# Reshaping a nanobody against an HPr domain-containing protein

The target was an HPr domain-containing protein from Tissierellia.

Target sequence: MLREKVTVNFEIGLDARAAAMLLRNSIKFDSDIFLIKDKNKYNAKSILNILSMEAKNNDTIELEINGPDEKEAMIKLKEFFKKNQKELYTI

Starting nanobody, numbered sequentially along the chain: ELQLVESGGGLVQAGGSLTVSCAASGRPLSTYLVGWSRQAPGKERELVAGIVWSGRTIYADSVKGRFTISRDNAKNTLYLQMNSLKPEDTAMYYCAADDPGSRHRPPPGGAKYWGQGTQVTVSG

In silico complex, binder last:
């Protein structure tokens, strides 16, 4: 199990488009992926959970990843959260 | 076990209105995260609207200002009011529900519970 903090860099926050992209990245991995914000745990493989987190620009969240490919998943999701909104939507 | 059944789909002319309903049984819908998704021919299923824990509603950009999601907990029913319908809104509409923070592995589309869908067809 890996736990690391990331900062949200999306200027308009984790909107429906960004949430769908996060979901597509999360479902590629066999590991369980949770996002932790304000003591609440959100399943990163559930679009309704991701949106319910209501993540905003400059929020700090914690990635909790546990499973056979947890190292690869952590690398990929840290890359996702390092982007700003423009970079996320350009590719 | 939670069961979801959509109804209210049909054929409607562009500019028209339609309300689809999702009747839940087995468990109170109030204990779930809920939303509507749609799937047009040849496209991936996409979230259209959702209700988050705070009660705040969320909409896809393509439907903002035209669609309204609501929930009646006494009737255990989720609604989607669709106004100013466009041919591009033609799709199978699915009710979706999920456990908050559970360790589930959702099926395709990113939610644990789905109904069978109701077809909405908008003709120009």
């Amino acid at each position: 199990m890996l736990r690391e903090k990331v900062t949200v860099n999306f200027e308009i926050g984790l909107d429906a488009r960004a949430a769908a992209m996060l979901l597509r990245n999360s479902i590629k991995f066999d590991s369980d992926i949770f996002l932790i914000k304000d003591k609440n745990k959100y399943n990163a493989k559930s679009i309704l959970n991701i949106l319910s987190m209501e993540a905003k620009n400059n929020d700090t969240i914690e990635l909790e990843i546990n499973g056979p490919d947890e190292k690869e998943a952590m690398i990929k999701l840290k890359e996702f959260f390092k982007k700003n909104q423009k970079e996320l939507y350009t590719i | 076990e939670l069961q979801l059944v959509e109804s209210g789909g049909g054929l409607v002319q562009a500019g028209g209105s339609l309300t689809v309903s999702c009747a839940a049984s087995g468990r109170p819908l109030s204990t779930y995260l809920v939303g509507w998704s749609r799937q047009a021919p040849g496209k991936e299923r996409e979230l259209v609207a959702g209700i988050v824990w705070s009660g705040r509603t969320i909409y896809a950009d393509s439907v903002k200002g035209r669609f309204t999601i609501s929930r009646d907990n006494a009737k255990n029913t989720l609604y989607l009011q669709m106004n100013s319908l466009k041919p591009e809104d033609t799709a199978m509409y699915y009710c979706a529900a999920d456990d908050p923070g559970s360790r589930h592995r959702p099926p395709p589309g990113g939610a644990k519970y789905w109904g069978q869908g109701t077809q909405v067809t908008v003709s120009g």

Every structure and binding effect described here was inferred by computation, and none was measured.

## CDR3 and the target's K41 to N49 stretch

The first mutant carried D99K, in the binder's CDR3. For binding to the target, the mutation was predicted to be beneficial, and this mutant became the current lead. Aspartate and lysine both hydrogen-bonded to target N49 through their backbone, while nearby binder G101 gained a backbone-to-backbone bond with target K41. The lysine side chain found no partner of its own, so the contacts did not tie the gain to the reversed charge.

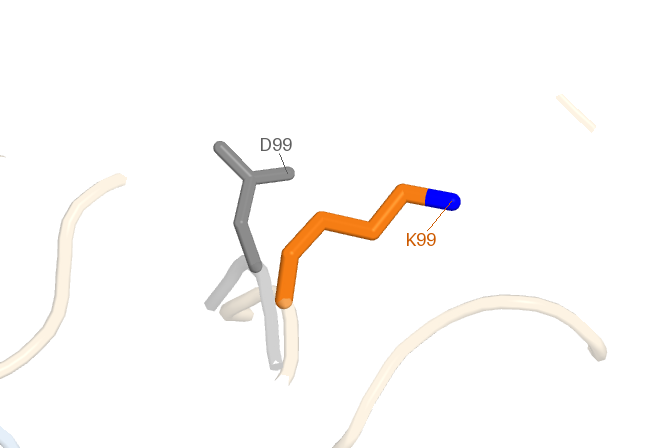
D99K is shown with the old side chain gray and the new one orange; target residues are blue in these close-ups, but none was near enough to draw here. Here and below, any dashes link polar atoms that lie close in one sampled model; only those that persist from model to model count as bonds in the text.

Two residues along came G101N. Seemingly, this mutant's predicted affinity was about the same as that of the current lead, which stayed in place. Glycine had bonded through its backbone to target K41 and N49. Asparagine kept the bond to N49, hydrogen-bonded to the backbone of K41 and rested against that residue, so there appeared to be room for a side chain, though no evident reward.

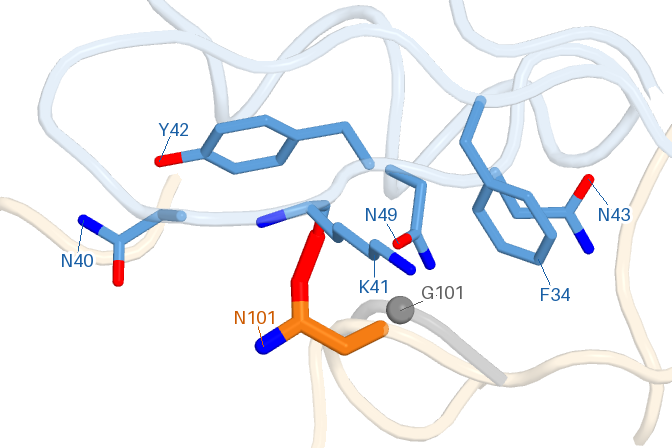
G101N is shown among target F34, N40, K41, Y42, N43 and N49.

The binder with G35L+G110A, changed in CDR1 and CDR3, was predicted to underperform the current lead. Binder G35 had only grazed target L48, and binder G110 had made a backbone-to-backbone hydrogen bond with target I47. The mutant could not be placed reliably on the target. Glycine permits tight spaces and backbone shapes that other residues resist, so either replacement might have been responsible.

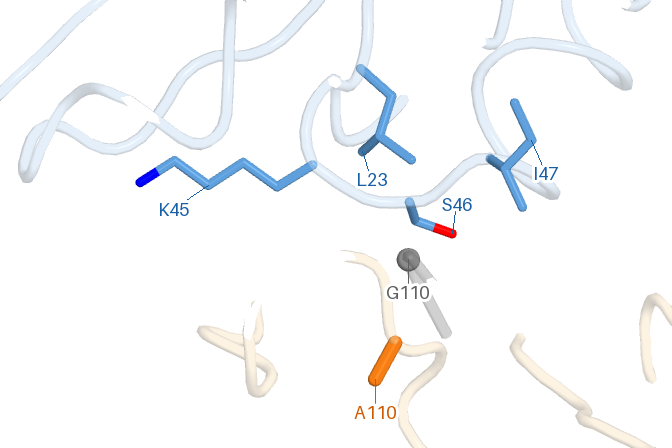
G110A is shown beside target L23, K45, S46 and I47.

Next, R56S+K99E paired a CDR2 mutation with another charge reversal at position 99. For modelled binding, the pair was neutral and was not kept. Binder R56 had lain against target E54 in a salt bridge, whereas serine scarcely reached it. Binder E99 retained the backbone bond to target N49, although the bond between binder G101 and target K41 disappeared. Unless the mutations offset each other, neither the salt bridge nor a positive charge at 99 was essential.

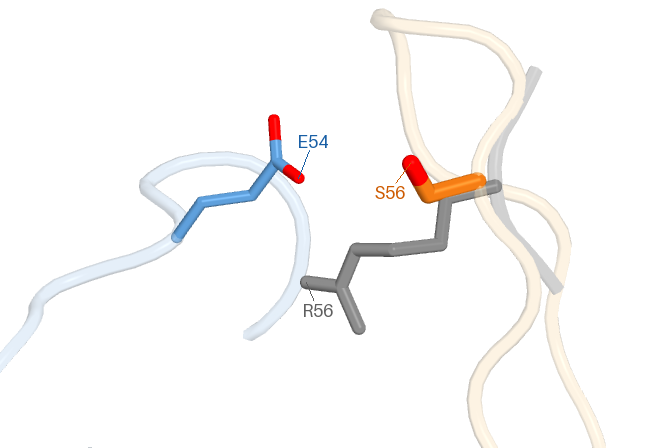
R56S is shown with target E54.

With D98R, in CDR3, the computed affinity was far lower than that of the current lead. Binder D98 had hydrogen-bonded to target S46 and sat against target L48, and with arginine no dependable binding arrangement emerged. A short carboxylate is a good acceptor for a serine hydroxyl. A long, positive side chain that mainly donates hydrogen bonds probably could not do the same job.

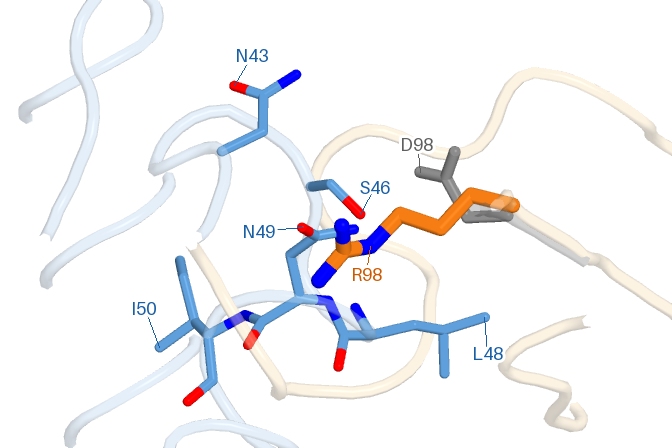
D98R is laid onto the earlier design's pose, with target N43, S46, L48, N49 and I50.

The binder with P106W, farther along CDR3, was expected to bind less well than the current lead. Proline had rested on target K45, and the mutant's position on the target was uncertain. Tryptophan both removes proline's restraint on the backbone and adds a large ring system, and either change could have disturbed the loop.

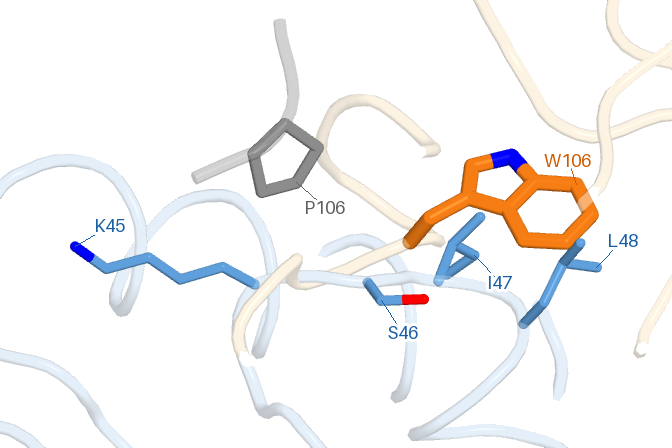
P106W is laid onto the earlier design's pose, near target K45, S46, I47 and L48.

Then D98S put a small polar residue at position 98. For binding to the target, it was predicted to be detrimental. No convincing complex replaced the one in which aspartate met target S46 and L48. Since serine is small, excess bulk could not account for both results at this position, and the aspartate's reach or charge probably mattered in itself.

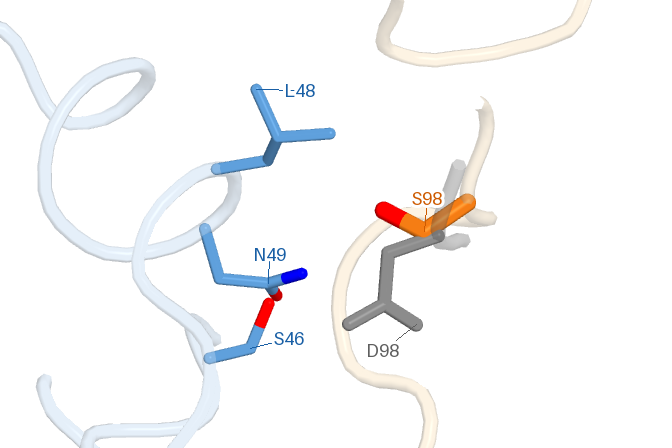
D98S is shown with target S46, L48 and N49.

## CDR2 at target L51 and E54, and the neighbouring CDR3

The R56K+I58H mutant, changed twice in CDR2, seemingly had about the same computed affinity as the current lead. Lysine kept the positive charge but, unlike arginine, held no lasting contact with target E54. Histidine took over isoleucine's place against target L51. The salt bridge again looked dispensable, and position 58 appeared to accept a ring, but the pair was not carried forward.

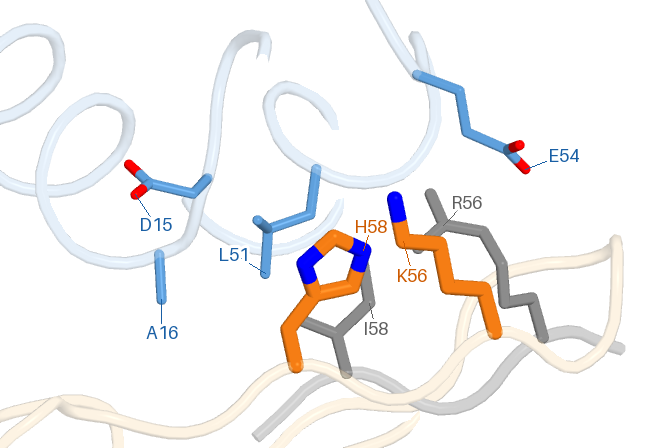
R56K+I58H is shown with target D15, A16, L51 and E54.

Back in CDR3, the binder with G101T+S102N roughly matched the current lead in predicted binding and was set aside. The old residues had made backbone hydrogen bonds to target K41, N43 and N49. Threonine merely brushed target N40, K41, Y42 and N49, and asparagine only skimmed K41. The contacts did not explain why losing those bonds cost so little.

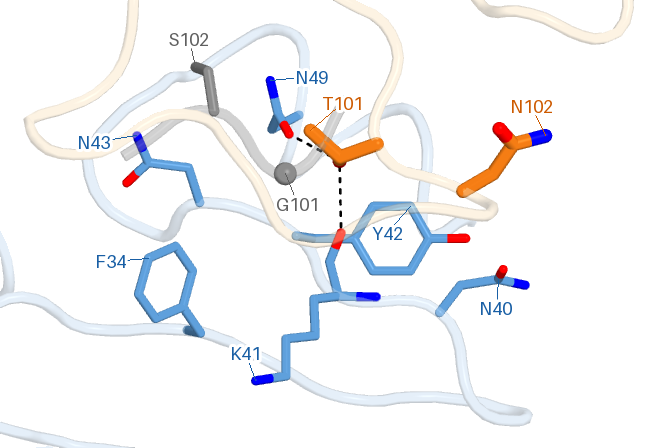
G101T+S102N is shown among target F34, N40, K41, Y42, N43 and N49.

V52H+D98Y placed rings in both CDR2 and CDR3. For modelled binding, the pair was strongly detrimental. Binder V52 had nestled against target L51, S52 and E54, and binder D98 had held target S46 and L48, but the mutant had no trustworthy placement. The result agreed with the earlier sensitivity of position 98, although the histidine's share could not be separated out.

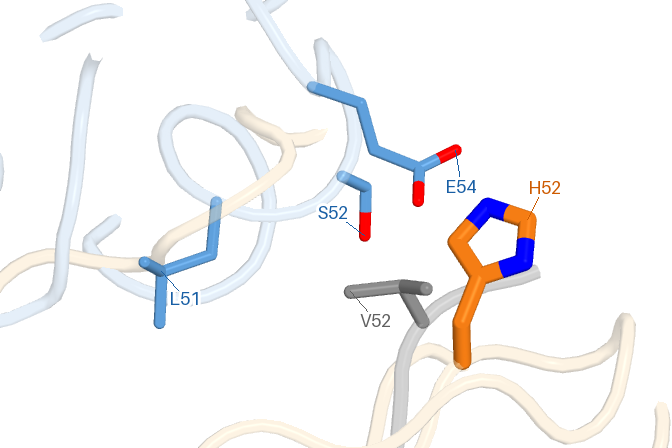
V52H is laid onto the earlier design's pose, with target L51, S52 and E54.

The next mutant was R56K+I58Y. Its predicted affinity was higher than that of the current lead, and both mutations were carried forward alongside D99K. Lysine gave up the salt bridge and only grazed target E54, while tyrosine lay against target L51. This mutant differed from R56K+I58H only at position 58, which pointed to the tyrosine. Its larger aromatic face may have covered the nonpolar leucine better than histidine or isoleucine did.

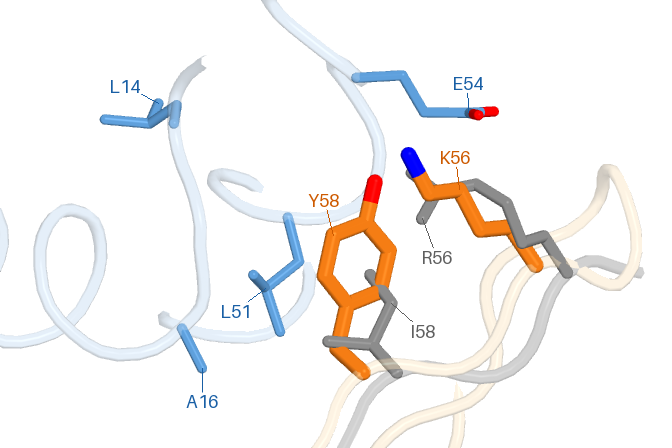
R56K+I58Y is shown with target L14, A16, L51 and E54.

## The target's F34 to N43 strands and L48 helix

The binder with Y59R+R103M, changed in CDR2 and CDR3, was predicted to underperform the current lead. Position 59 made only glancing contact with target A16 before and after, and methionine leaned on target F34 as arginine had. Elsewhere, binder R105 lost its salt bridge with target D32. With the mutated positions keeping their partners, the contacts did not establish a cause.

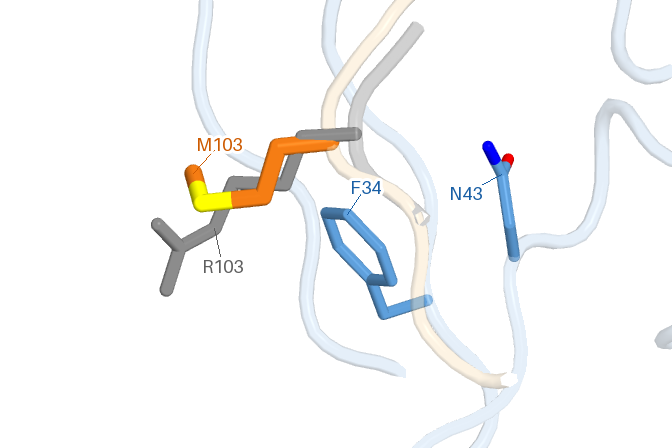
R103M is shown with target F34 and N43.

S102N then appeared alone. For binding to the target, it was computed to be neutral, and serine stayed. Both residues bonded to target N43 through the backbone, an interaction that needs no particular side chain. The salt bridge from binder R105 to target D32 vanished here too, so its loss alone was an unlikely explanation for the preceding mutant's decline.

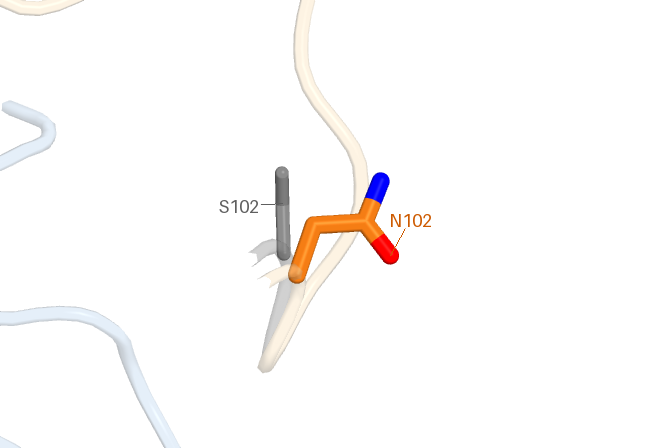
S102N is shown with no target residue near enough to be drawn.

With V34A+G101N, in CDR1 and CDR3, the expected affinity was higher, and this mutant became the current lead. Binder position 34 remained at the very edge of contact with target L48. Binder N101 hydrogen-bonded to the backbone of target K41 and kept its own backbone bond to target N49, while the bridge from binder R105 to target D32 was lost again. G101N alone had been neutral in an earlier lead, so the gain might have come from V34A, from the combination or from the changed background. The contacts did not settle which.

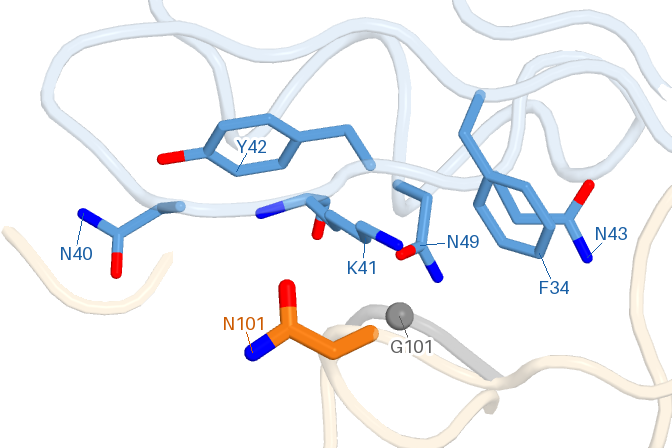
G101N is shown with target F34, N40, K41, Y42, N43 and N49 around it.

The binder with L33N+A111I, again in CDR1 and CDR3, was predicted to outbind the current lead and took its place. Binder L33 had touched target L48, N49 and S52, whereas asparagine kept only L48. Binder A111 had lacked a stable partner, but isoleucine reached target S46 and L48, plausibly giving that leucine a new nonpolar neighbour.

The binder also shifted on the target. Its D98 left target L48 and gained a hydrogen bond to target N49, while its N101 lost the backbone bond to that residue. Binder P106 met target F34, and binder R103 moved away from the like charge of target K41. Any of these changes could have helped, and neither mutation could be credited alone.

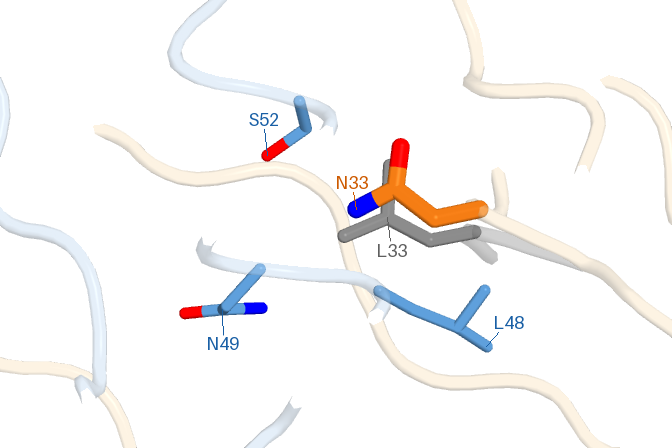
L33N is shown with target L48, N49 and S52.

## CDR3 and CDR1 around target E64, N43 and S46

Next came R105W, in CDR3. For predicted binding, it was strongly detrimental. In the shifted lead, binder R105 lay against target F34 and formed a salt bridge with target E64, despite the nearby positive charge of target K41. The tryptophan mutant had no well-defined position on the target. Its ring might have suited a phenylalanine, but it could not supply arginine's flexible reach or its pairing with glutamate.

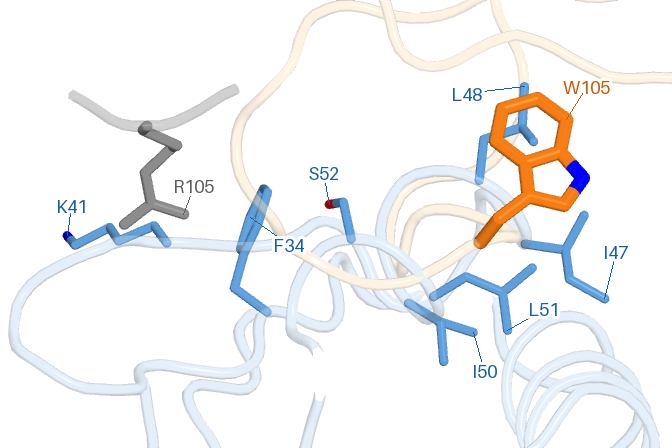
R105W is laid onto the earlier design's pose, with target residues including F34, K41, I47 and L48.

For the G35A+R105L mutant, the modelled affinity was far lower than that of the current lead. Alanine, in CDR1, made fuller contact with target L48 than glycine had. Leucine rested on target K41, giving up both target F34 and the salt bridge with target E64.

Around them, binder D98 and N101 gained contact with target L48 and N40, respectively, while binder L47, P106 and I111 lost their respective contacts with target I47, N43 and S46. Both uncharged replacements at 105 had now accompanied large losses, suggesting that the E64 bridge mattered, although G35A might also have contributed.

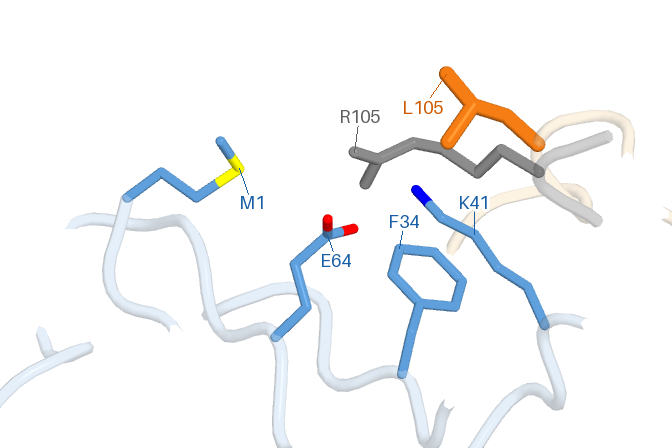
R105L is shown with target M1, F34, K41 and E64.

The binder with G109L, in CDR3, was predicted to bind about as well as the current lead, so glycine was retained. Leucine preserved the backbone hydrogen bond to target N43. Neighbouring binder P108 gained contact with target D32 and a backbone bond to target N43, without evident benefit. Position 109 seemed to work through its main chain and to have space for a larger residue.

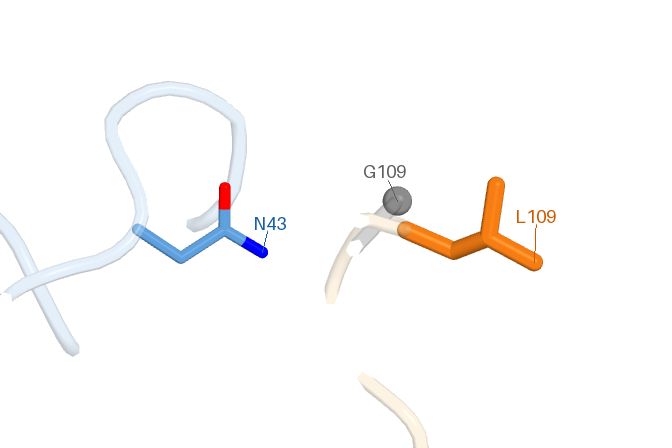
G109L is shown beside target N43.

N33D+D98N exchanged an amide and a carboxylate between CDR1 and CDR3. For binding to the target, the swap was computed to be strongly detrimental. Binder D33 stayed against target L48 and took over the hydrogen bonds to target S46 and N49, while binder N98 hardly reached S46. The nanobody, however, sat in a different pose. Making those bonds from another loop apparently did not substitute for D98, though neither mutation was tested alone.

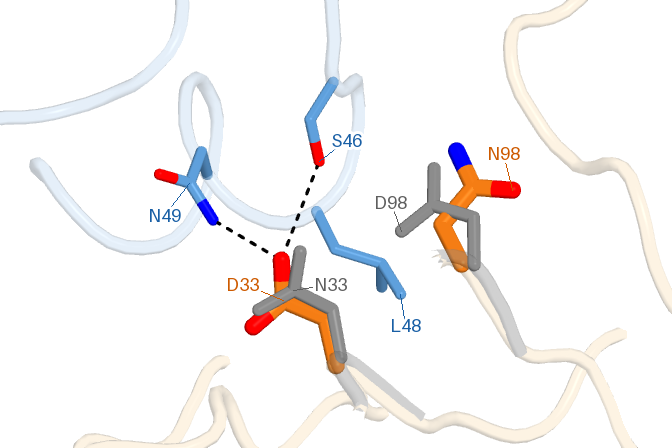
N33D+D98N is shown with the old binder laid onto the new pose, beside target S46, L48 and N49.

## The whole interface

The best design overall carried L33N+V34A+R56K+I58Y+D99K+G101N+A111I. It was predicted to bind far better than the starting nanobody, and its interface was modelled with confidence.

Final sequence: ELQLVESGGGLVQAGGSLTVSCAASGRPLSTYNAGWSRQAPGKERELVAGIVWSGKTYYADSVKGRFTISRDNAKNTLYLQMNSLKPEDTAMYYCAADKPNSRHRPPPGGIKYWGQGTQVTVSG

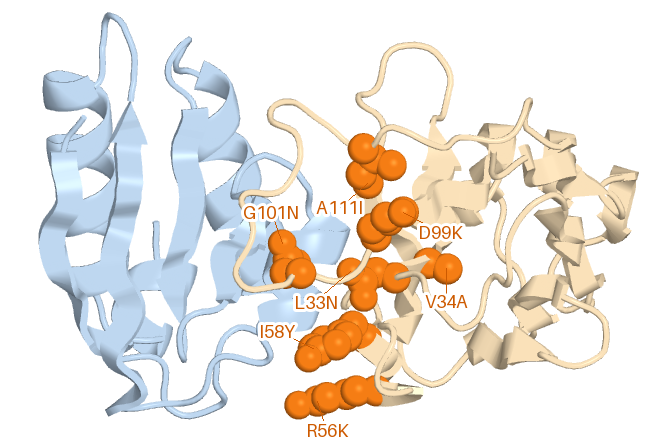
The final complex is shown with the target pale blue, the binder pale orange and the side chains that differ from the start as orange spheres.

So what did this target want from a binder? The predictions most consistently favored aspartate at binder position 98, which ended up hydrogen-bonded to target S46 and N49. In the final pose they also favored arginine at 105, lying along target F34 and paired with target E64, and proline at 106, against target F34, K41, Y42 and N43.

Along the target's helix, the favored design offered largely nonpolar surfaces: binder L47 on target I47, binder I111 on target L48, and binder V52 and Y58 on target L51. Tyrosine was preferred to histidine at 58, and in the final model it also hydrogen-bonded to the backbone of that leucine. Small polar residues filled in nearby, with binder N33 against target L48 and binder N101 bonding to target K41, N49 and S52. Like I111 and A34, these were favored only as members of pairs.

The predictions were more permissive at binder position 56, and at 102 and 109, which bonded through their backbones. They argued against replacing binder D98 or moving its charge to another loop, against exchanging R105 for a hydrophobic residue, and against tryptophan at 106. Less certainly, because the mutations came in pairs, they also discouraged enlarging binder G35, V52 or G110, and combining Y59R with R103M.